# A nanobody against the endoribonuclease Cas2

The starting design is a 122-residue nanobody that sets all three of its complementarity-determining regions (CDRs) against the bacterial CRISPR-associated endoribonuclease Cas2. Every structure and binding effect described here is computed, not measured.

Target sequence: MRVLVMFDLPVVTKRERRTATKFRKYLLNEGYVMLQYSIYYRICNGYDMAKKFSYQIENHVPEKGSVRMLTLTEKQFSEMRLLVGDPLPNEEKVKSDNLTVF

Starting design: QVQLVESGGGVVQPGRSLRLSCAASGFTGEILQMGWYRQAPGKQRELVASIVVSSGRKNYADSVKGRFTISRDNSKNTMYLQMNSLKPEDTAVYYCATMTEDEDEPYPSLHWGQGTQVTVSS

The two are predicted to dock like this:
């Protein structure tokens, strides 16, 4: 199973950006992997572990913005389609046609 | 301007070992995560191993678990990948990558090295 965490946090002020960084650090430290800038996932061995992760996150969510969680089976996650782009953004990689075209 | 310098790639026989190094410099703010990615010809880039700087937590691709070890020298901002029991399917360009955070930026930045070739063949 995999737990997805999706969030939209304010990042206009320095205080807001520090708060968002603190939440990202929390996720990374707990074993989450960045899928996209505001979407993180963690592999879990069962429903009980996913439930534990949910309770832990509730104690670390920021006061402002939104944070959402969703639990997926491995099959559901493996069927996720990347319709456009690369798996991770790469600011130094500007040529999209460096990849093999069909 | 972040600079990532990889070293340690080469051509080796199956079953041998290599050690990759990545030195990071020129960053502002802090490094959140460091890692190694690889890309074989005609394939997408894949995560090989990563380390979360603040906790020391390590992640490995299933294909390299038990054979590869990621480590970091805290005093030098240098990351290492020890690659043991190398197989032909490990042949790829290996990229060092960092995720950095700066209070003046709304989102983390990803930085990549130029890559180092690892070729495993008889």
């Amino acid at each position: 199973m995999r737990v997805l965490v999706m969030f939209d946090l304010p990042v206009v002020t320095k205080r807001e950006r520090r708060t968002a960084t603190k939440f990202r650090k929390y996720l990374l430290n707990e074993g989450y992997v960045m899928l996209q800038y505001s979407i993180y996932y963690r592999i879990c061995n069962g429903y009980d572990m996913a439930k534990k992760f949910s309770y832990q996150i509730e104690n670390h969510v920021p006061e402002k913005g939104s944070v959402r969680m969703l639990t997926l089976t491995e099959k559901q996650f493996s069927e996720m389609r990347l319709l456009v782009g690369d798996p991770l953004p790469n600011e130094e990689k500007v040529k999209s046609d460096n990849l093999t075209v069909f | 301007q972040v600079q990532l310098v990889e070293s340690g790639g080469g051509v080796v026989q199956p079953g041998r070992s290599l050690r990759l190094s990545c030195a990071a410099s020129g960053f502002t703010g802090e490094i959140l995560q460091m890692g190694w990615y690889r890309q074989a010809p005609g394939k997408q880039r894949e995560l090989v191993a990563s380390i979360v700087v603040s906790s020391g937590r390590k992640n490995y691709a299933d294909s390299v678990k038990g054979r590869f070890t990621i480590s970091r020298d805290n005093s030098k901002n240098t990351m290492y990948l020890q690659m043991n029991s190398l197989k032909p399917e490990d042949t790829a360009v290996y990229y060092c990558a960092t995720m950095t955070e700066d209070e003046d930026e709304p989102y983390p930045s990803l930085h990549w090295g130029q890559g180092t070739q690892v070729t495993v063949s008889s």

Residues are numbered sequentially along each chain, without an antibody numbering scheme, and every change is made in the binder.

Much of the site is a target helix bearing Arg17, Arg18, Arg24 and Lys25, followed by Leu28 and Asn29. In CDR1, binder Glu30 pairs with target Lys25. CDR2 gathers around target Asn29 and brings binder Arg57 near target Arg42. CDR3 follows the basic stretch of the helix and rests its Met99 and Leu110 against Met34 on a target strand.

## The loops along the target helix

The mutant p.Glu30Asp + p.Glu101Val + p.Tyr107Asp + p.Leu110Phe is predicted to be neutral. The pose shifts, but most partners are retained. Asp30 still forms a salt bridge with target Lys25, Val101 touches target Thr21 without the former hydrogen bond, and Asp107 stays against target Tyr37. Phe110 keeps target Met34 while trading Pro89 for Leu88, and binder Met99 gains target Leu28. Small gains and losses may cancel. The starting design remains the running best.

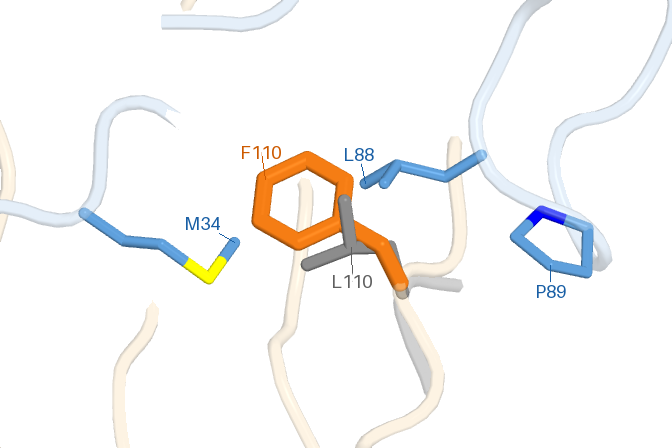
The change p.Leu110Phe, with the old side chain in gray, the new one in orange, and target Met34, Leu88 and Pro89 in blue. Here and below, any dashes link polar atoms that lie close in one sampled model; the description keeps to bonds found in a majority of the models.

With p.Arg57Gln + p.Pro106Val, predicted affinity is lower. In the starting design, Arg57 hydrogen-bonds to the backbone of target Asn29 and lies along target Glu30 and Gly31, while Pro106 meets target Val11. The mutant cannot be placed reliably, so its contacts are unknown. The starting pose may depend on one or both of the original residues, and both stay.

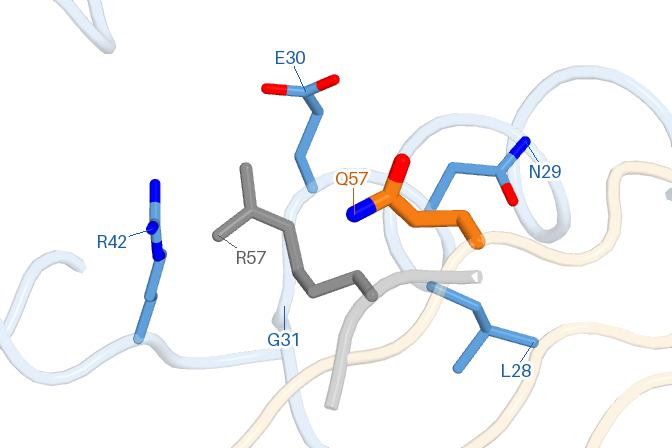
The change p.Arg57Gln, shown with target Asn29, Glu30, Gly31 and Arg42.

The pair p.Val52Ala + p.Ser54Lys is computed to be favorable. Val52 touches target Leu28 and Asn29, whereas Ala52 touches only Asn29. Lys54 leans on that same asparagine in place of the serine's hydrogen bond. These local contacts do not explain a gain, but the nanobody also adopts a different pose, which the smaller residue at 52 may permit. This mutant becomes the running best.

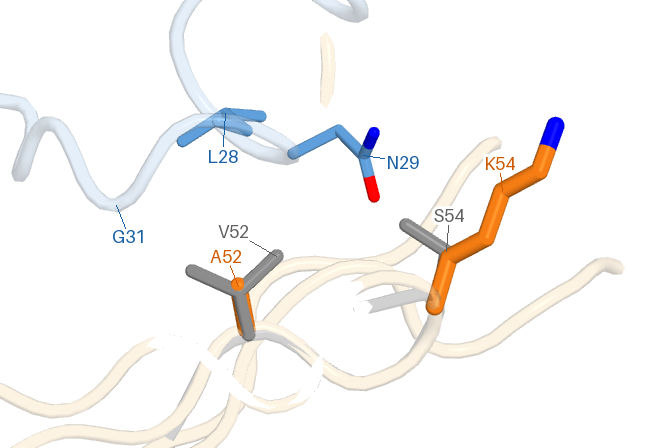
The changes p.Val52Ala + p.Ser54Lys beside target Leu28, Asn29 and Gly31, with the old binder laid onto the new pose.

Built on that design, p.Gln33Met + p.Ala52Thr + p.Tyr107Asp + p.Ser109Gln is predicted to bind far worse. No dependable pose emerges. In the running best, Gln33 hydrogen-bonds to the target backbone at Leu28 and Tyr32, Ala52 sits against target Asn29, Tyr107 rests on target Arg24, and Ser109 has no steady partner. Methionine cannot reproduce the amide's hydrogen bonds, and branched threonine may crowd the helix, though the cost cannot be assigned to any one change. None is kept.

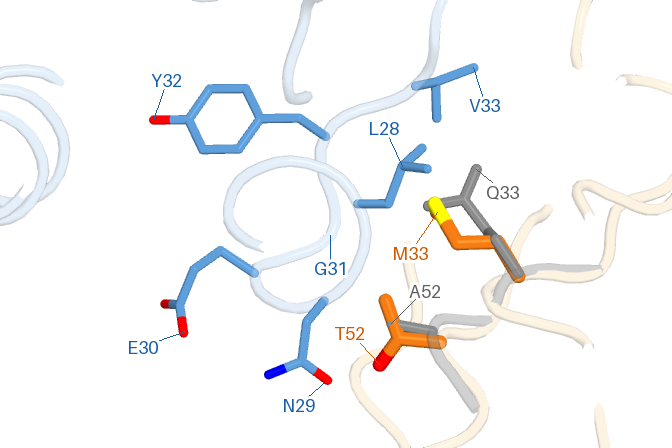
The changes p.Gln33Met + p.Ala52Thr, laid onto the earlier design's pose near target Leu28, Asn29 and Tyr32.

## CDR3 at the hydrophobic patch and the rim

The combination p.Met99Trp + p.His111Asn is predicted to be deleterious. Trp99 reaches target Leu28 and Met34 just as methionine does, and position 111 has no lasting contact in either form. The pose shifts, however, and binder Leu32 comes away from target Lys25. A rigid indole may fit this patch only by displacing its neighbors, where flexible methionine can adapt. The running best is unchanged.

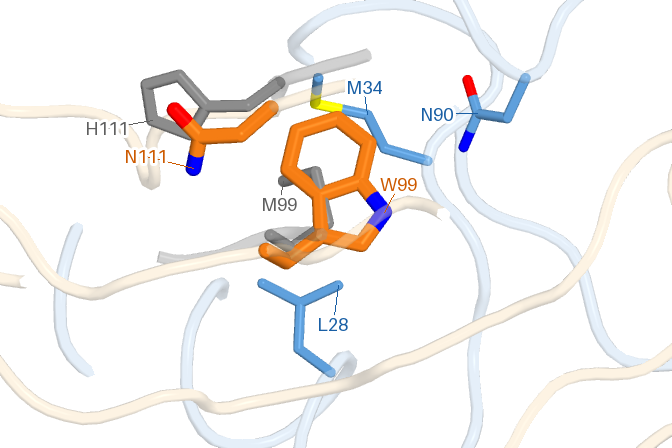
The changes p.Met99Trp + p.His111Asn, with target Leu28, Met34 and Asn90.

For p.Glu105Asp + p.Pro106Tyr, predicted affinity is higher. Neither acid at 105 engages the target steadily. At 106, a backbone hydrogen bond to target Thr21 gives way to tyrosine packing against target Val11 and Arg17. An aromatic ring suits both a small aliphatic group and the long arginine side chain, so this is a plausible source of the gain, although the changes are not tested apart. Both are carried forward.

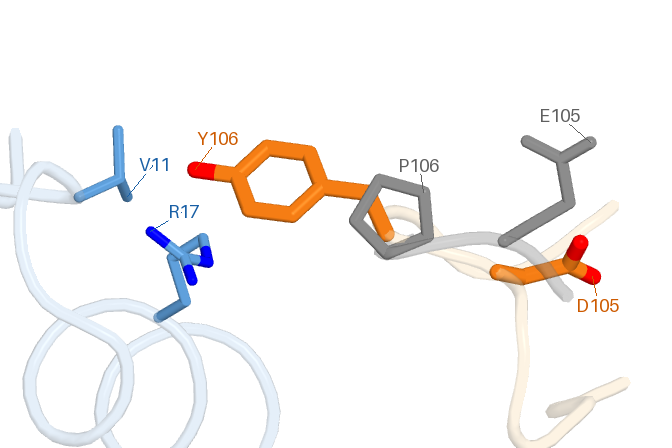
The changes p.Glu105Asp + p.Pro106Tyr, with target Val11 and Arg17.

## Around the end of the helix

The mutant p.Ala52Val + p.Lys54Ser + p.Arg57Val + p.Tyr106Pro is computed to be strongly unfavorable. It has no well-defined placement and is dropped. Three of its changes restore starting residues, replacing those that now meet target Asn29, Val11 and Arg17. The fourth removes Arg57, which in the current pose forms a salt bridge with target Glu30 while remaining close to target Arg42. Valine would relieve that repulsion but offers no polar group, and undoing earlier gains probably adds to the loss.

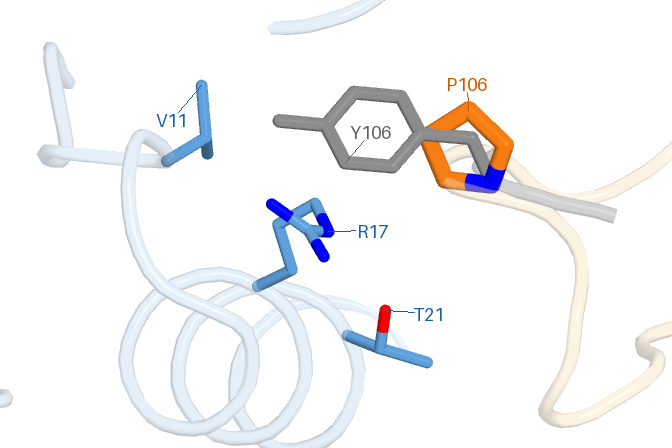
The change p.Tyr106Pro, laid onto the earlier design's pose with target Val11, Arg17 and Thr21.

Predicted affinity is much lower for p.Gln33Trp + p.Asn59Trp. Both original amides hydrogen-bond to the target's main chain, Gln33 at Leu28 and Tyr32, and Asn59 at Gly31. Such bonds require a close approach at a suitable angle, which bulky tryptophans are unlikely to preserve. The mutant's pose is too uncertain to confirm this, and the amides stay.

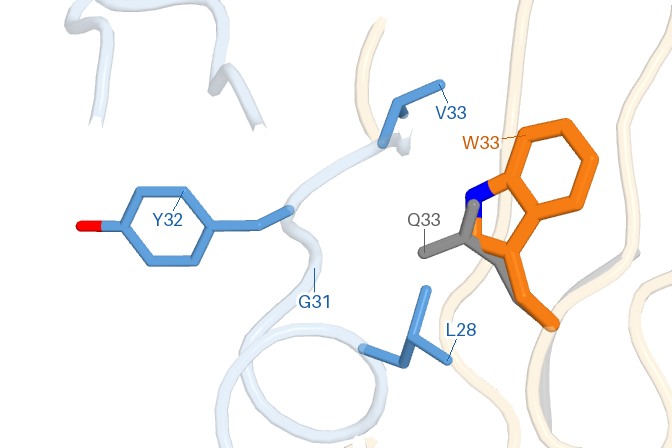
The change p.Gln33Trp, laid onto the earlier design's pose beside target Leu28, Gly31, Tyr32 and Val33.

A nanobody carrying p.Gly29Ser + p.Lys54Glu + p.Arg57Thr + p.Glu101Asp is predicted to bind worse. Binder position 29 has no steady contact either way. Glu54 gains a hydrogen bond to target Asn29, and Thr57 bonds to that residue's backbone. In exchange, position 57 loses its salt bridge to target Glu30, Asp101 touches target Lys25 without the glutamate's ion pair, and binder Tyr107 leaves target Arg24. The new hydrogen bonds apparently fail to repay these losses, and the running best stands.

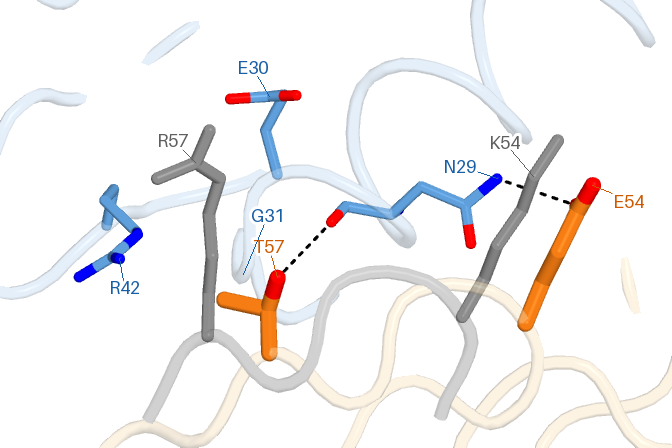
The changes p.Lys54Glu + p.Arg57Thr, with target Asn29, Glu30, Gly31 and Arg42.

## The basic face and the neighboring strands

The pair p.Ser50Lys + p.Tyr107Asp is predicted to be highly deleterious. In the running best, Ser50 only grazes target Val33, while Tyr107 lies against target Arg24 and Tyr37. The mutant yields no trustworthy pose and is set aside. Lysine may bring too much bulk and charge beside a nonpolar residue. Aspartate gives up the ring's surface, but it also appears in the earlier neutral mutant, so it cannot be assumed to explain the loss alone.

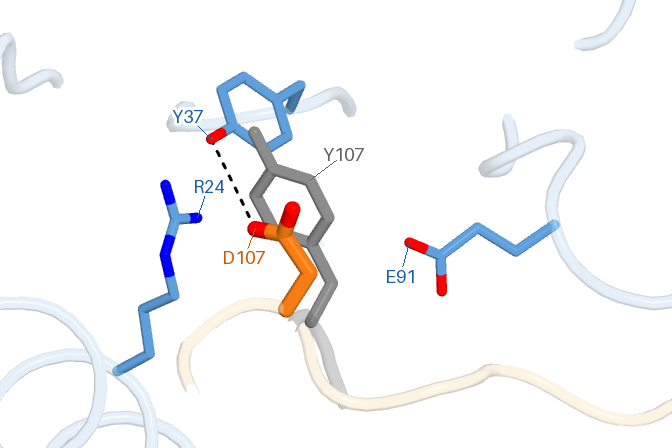
The change p.Tyr107Asp, with target Arg24, Tyr37 and Glu91.

With p.Lys54Leu + p.Asn59Tyr, the design is predicted to bind much worse. The changes replace the lysine lying on target Asn29 and the asparagine bonded to the backbone of target Gly31. Tyrosine holds its polar group much farther out than asparagine does and may be unable to make that bond. No reliable complex is available to check the idea, and neither change is retained.

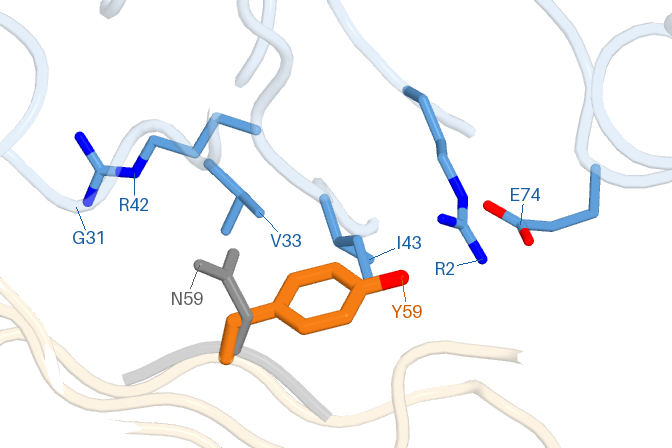
The change p.Asn59Tyr, laid onto the earlier design's pose near target Gly31, Val33, Arg42 and Ile43.

The mutant p.Arg57Gln + p.Glu101Asp + p.Tyr106Val + p.Tyr107Ile is predicted to be beneficial. Gln57 gives up the salt bridge to target Glu30 but stays against it, and it hydrogen-bonds to target Arg42, formerly a like-charged neighbor. A neutral amide seems well suited to lying between opposite charges. Asp101 this time preserves the ion pair with target Lys25.

The smaller residues at 106 and 107 touch less of the target. Val106 leaves target Val11 and Arg17 and merely brushes Thr21, while Ile107 keeps target Arg24 but not Tyr37. Nearby, binder Asp104 gains a salt bridge to target Arg18 and binder Asp105 meets target Lys14, which suggests that the slimmer loop presents its acids more effectively. All four changes enter the running best. Gln57 and Val106 together are computed to be unfavorable in the starting design, so their value appears to depend on the surrounding sequence and pose.

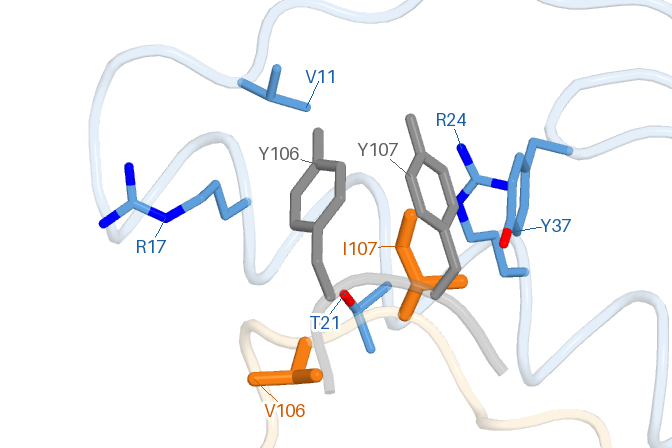
The changes p.Tyr106Val + p.Tyr107Ile, with target Val11, Arg17, Thr21, Arg24 and Tyr37.

## CDR2 and the patch at target Met34

The set p.Ala52Asn + p.Lys54Ser + p.Ser55Tyr + p.Leu110Tyr is computed to be very unfavorable. In the running best, Ala52 and Lys54 both touch target Asn29, Ser55 hydrogen-bonds to its backbone, and Leu110 covers target Met34. Three of these side chains grow, so crowding is a reasonable guess, but the mutant finds no convincing pose in which to locate it. The changes are discarded.

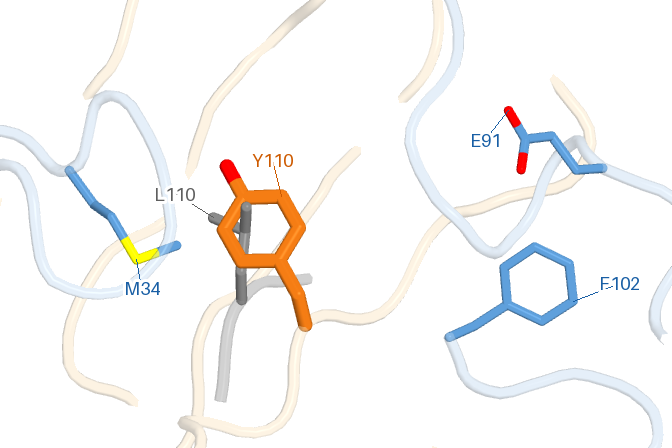
The change p.Leu110Tyr, with target Met34, Glu91 and Phe102.

For p.Ala52Tyr + p.Met99Phe, predicted affinity is far lower. Aromatic rings replace the methyl group facing target Asn29 and the flexible chain spanning target Leu28 and Met34, and the binder's position becomes uncertain. Either ring could be responsible, since earlier mutants that enlarge Ala52 or make position 99 aromatic also lose ground. Alanine and methionine remain.

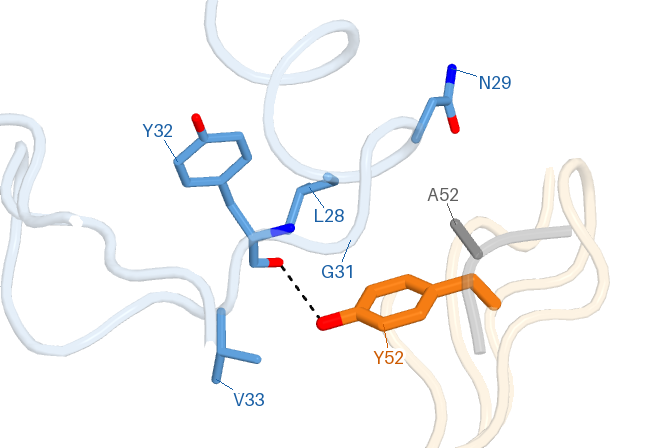
The change p.Ala52Tyr, with target Leu28, Asn29, Gly31 and Tyr32.

The pair p.Ser55Asp + p.Asn59Asp is predicted to be strongly deleterious. Asp55 loses the serine's bond to the backbone of target Asn29 and scarcely reaches that residue. Asp59 still touches target Ile43 but no longer bonds to the backbone there or at Gly31. Binder Gln57 also loses its contact with target Glu30 and its hydrogen bond to target Arg42. Aspartate is nearly the size of asparagine, so chemistry is a likelier cause than bulk at 59: a carboxylate cannot donate a hydrogen bond to a backbone carbonyl. The neutral residues are kept.

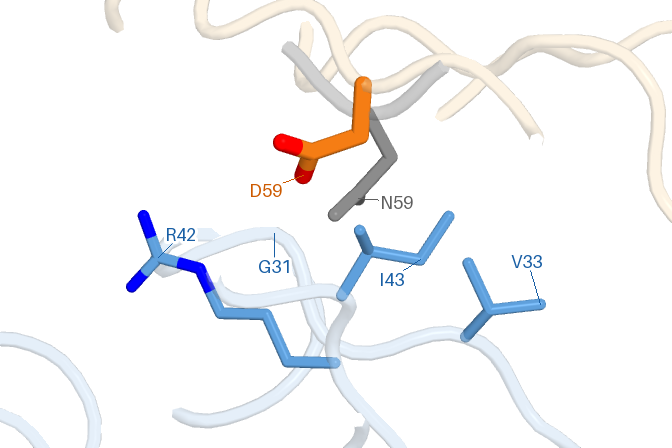
The change p.Asn59Asp, with target Gly31, Val33, Arg42 and Ile43.

## CDR3 beside target Arg24

The mutant p.Ile107Glu + p.Pro108Ala is predicted to bind far worse. Although its charge complements target Arg24, Glu107 leaves that residue for target Tyr37. Ala108 only skims target Leu28, where proline rests on both Arg24 and Leu28. In the shifted pose, binder Val106 gains contact with target Arg17 and a backbone hydrogen bond to Arg24, but binder Asp104 and Asp105 part from target Arg18 and Lys14. Isoleucine and the rigid proline may together hold the acidic stretch in register. Neither change is adopted.

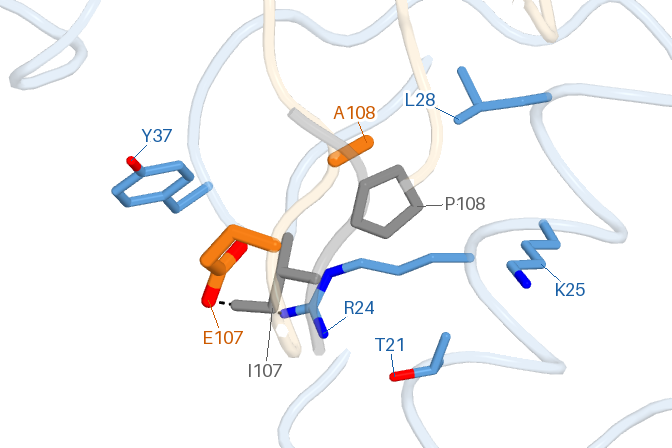
The changes p.Ile107Glu + p.Pro108Ala, with target Arg24, Leu28 and Tyr37.

## The whole interface

The best design overall is p.Val52Ala + p.Ser54Lys + p.Arg57Gln + p.Glu101Asp + p.Glu105Asp + p.Pro106Val + p.Tyr107Ile. It is predicted to bind far better than the starting design, and its interface is modelled with confidence.

Final design: QVQLVESGGGVVQPGRSLRLSCAASGFTGEILQMGWYRQAPGKQRELVASIAVKSGQKNYADSVKGRFTISRDNSKNTMYLQMNSLKPEDTAVYYCATMTDDEDDVIPSLHWGQGTQVTVSS

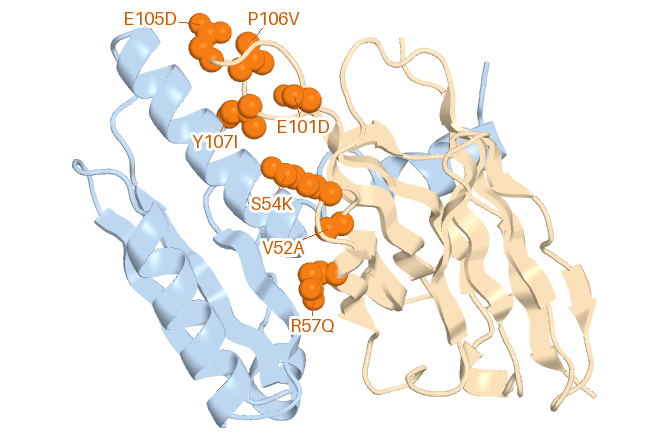
The whole final complex, with the target in pale blue, the binder in pale orange, and side chains that differ from the start as orange spheres.

Because every mutant combines changes, preferences at single positions are inferences. Around the end of the target helix, the predictions favor neutral hydrogen-bonding side chains: binder Gln33, Ser55 and Asn59 for the target backbone and, in the final pose, Gln57 between target Glu30 and Arg42. Against target Asn29, they favor a small alanine at 52 together with lysine at 54.

On the patch formed by target Leu28 and Met34, the favored residues are nonpolar and nonaromatic, namely binder Leu32, Met99, Pro108 and Leu110, although phenylalanine at 110 is tolerated in one combination. Along the basic face, the predictions favor aspartates at 101, 104 and 105, facing target Lys25, Arg18 and the Lys14 and Arg17 pair respectively, followed in the loop by Val106 and Ile107.

The predictions argue against enlarging position 52, placing aromatic rings at 33, 59 or 99, and making 55 and 59 acidic. No mutant with an acid at 107 improves on the running best, despite the nearby arginine. On this target, negative charge appears useful where the loop can deliver it to a basic side chain while preserving the packing and backbone hydrogen bonds around it.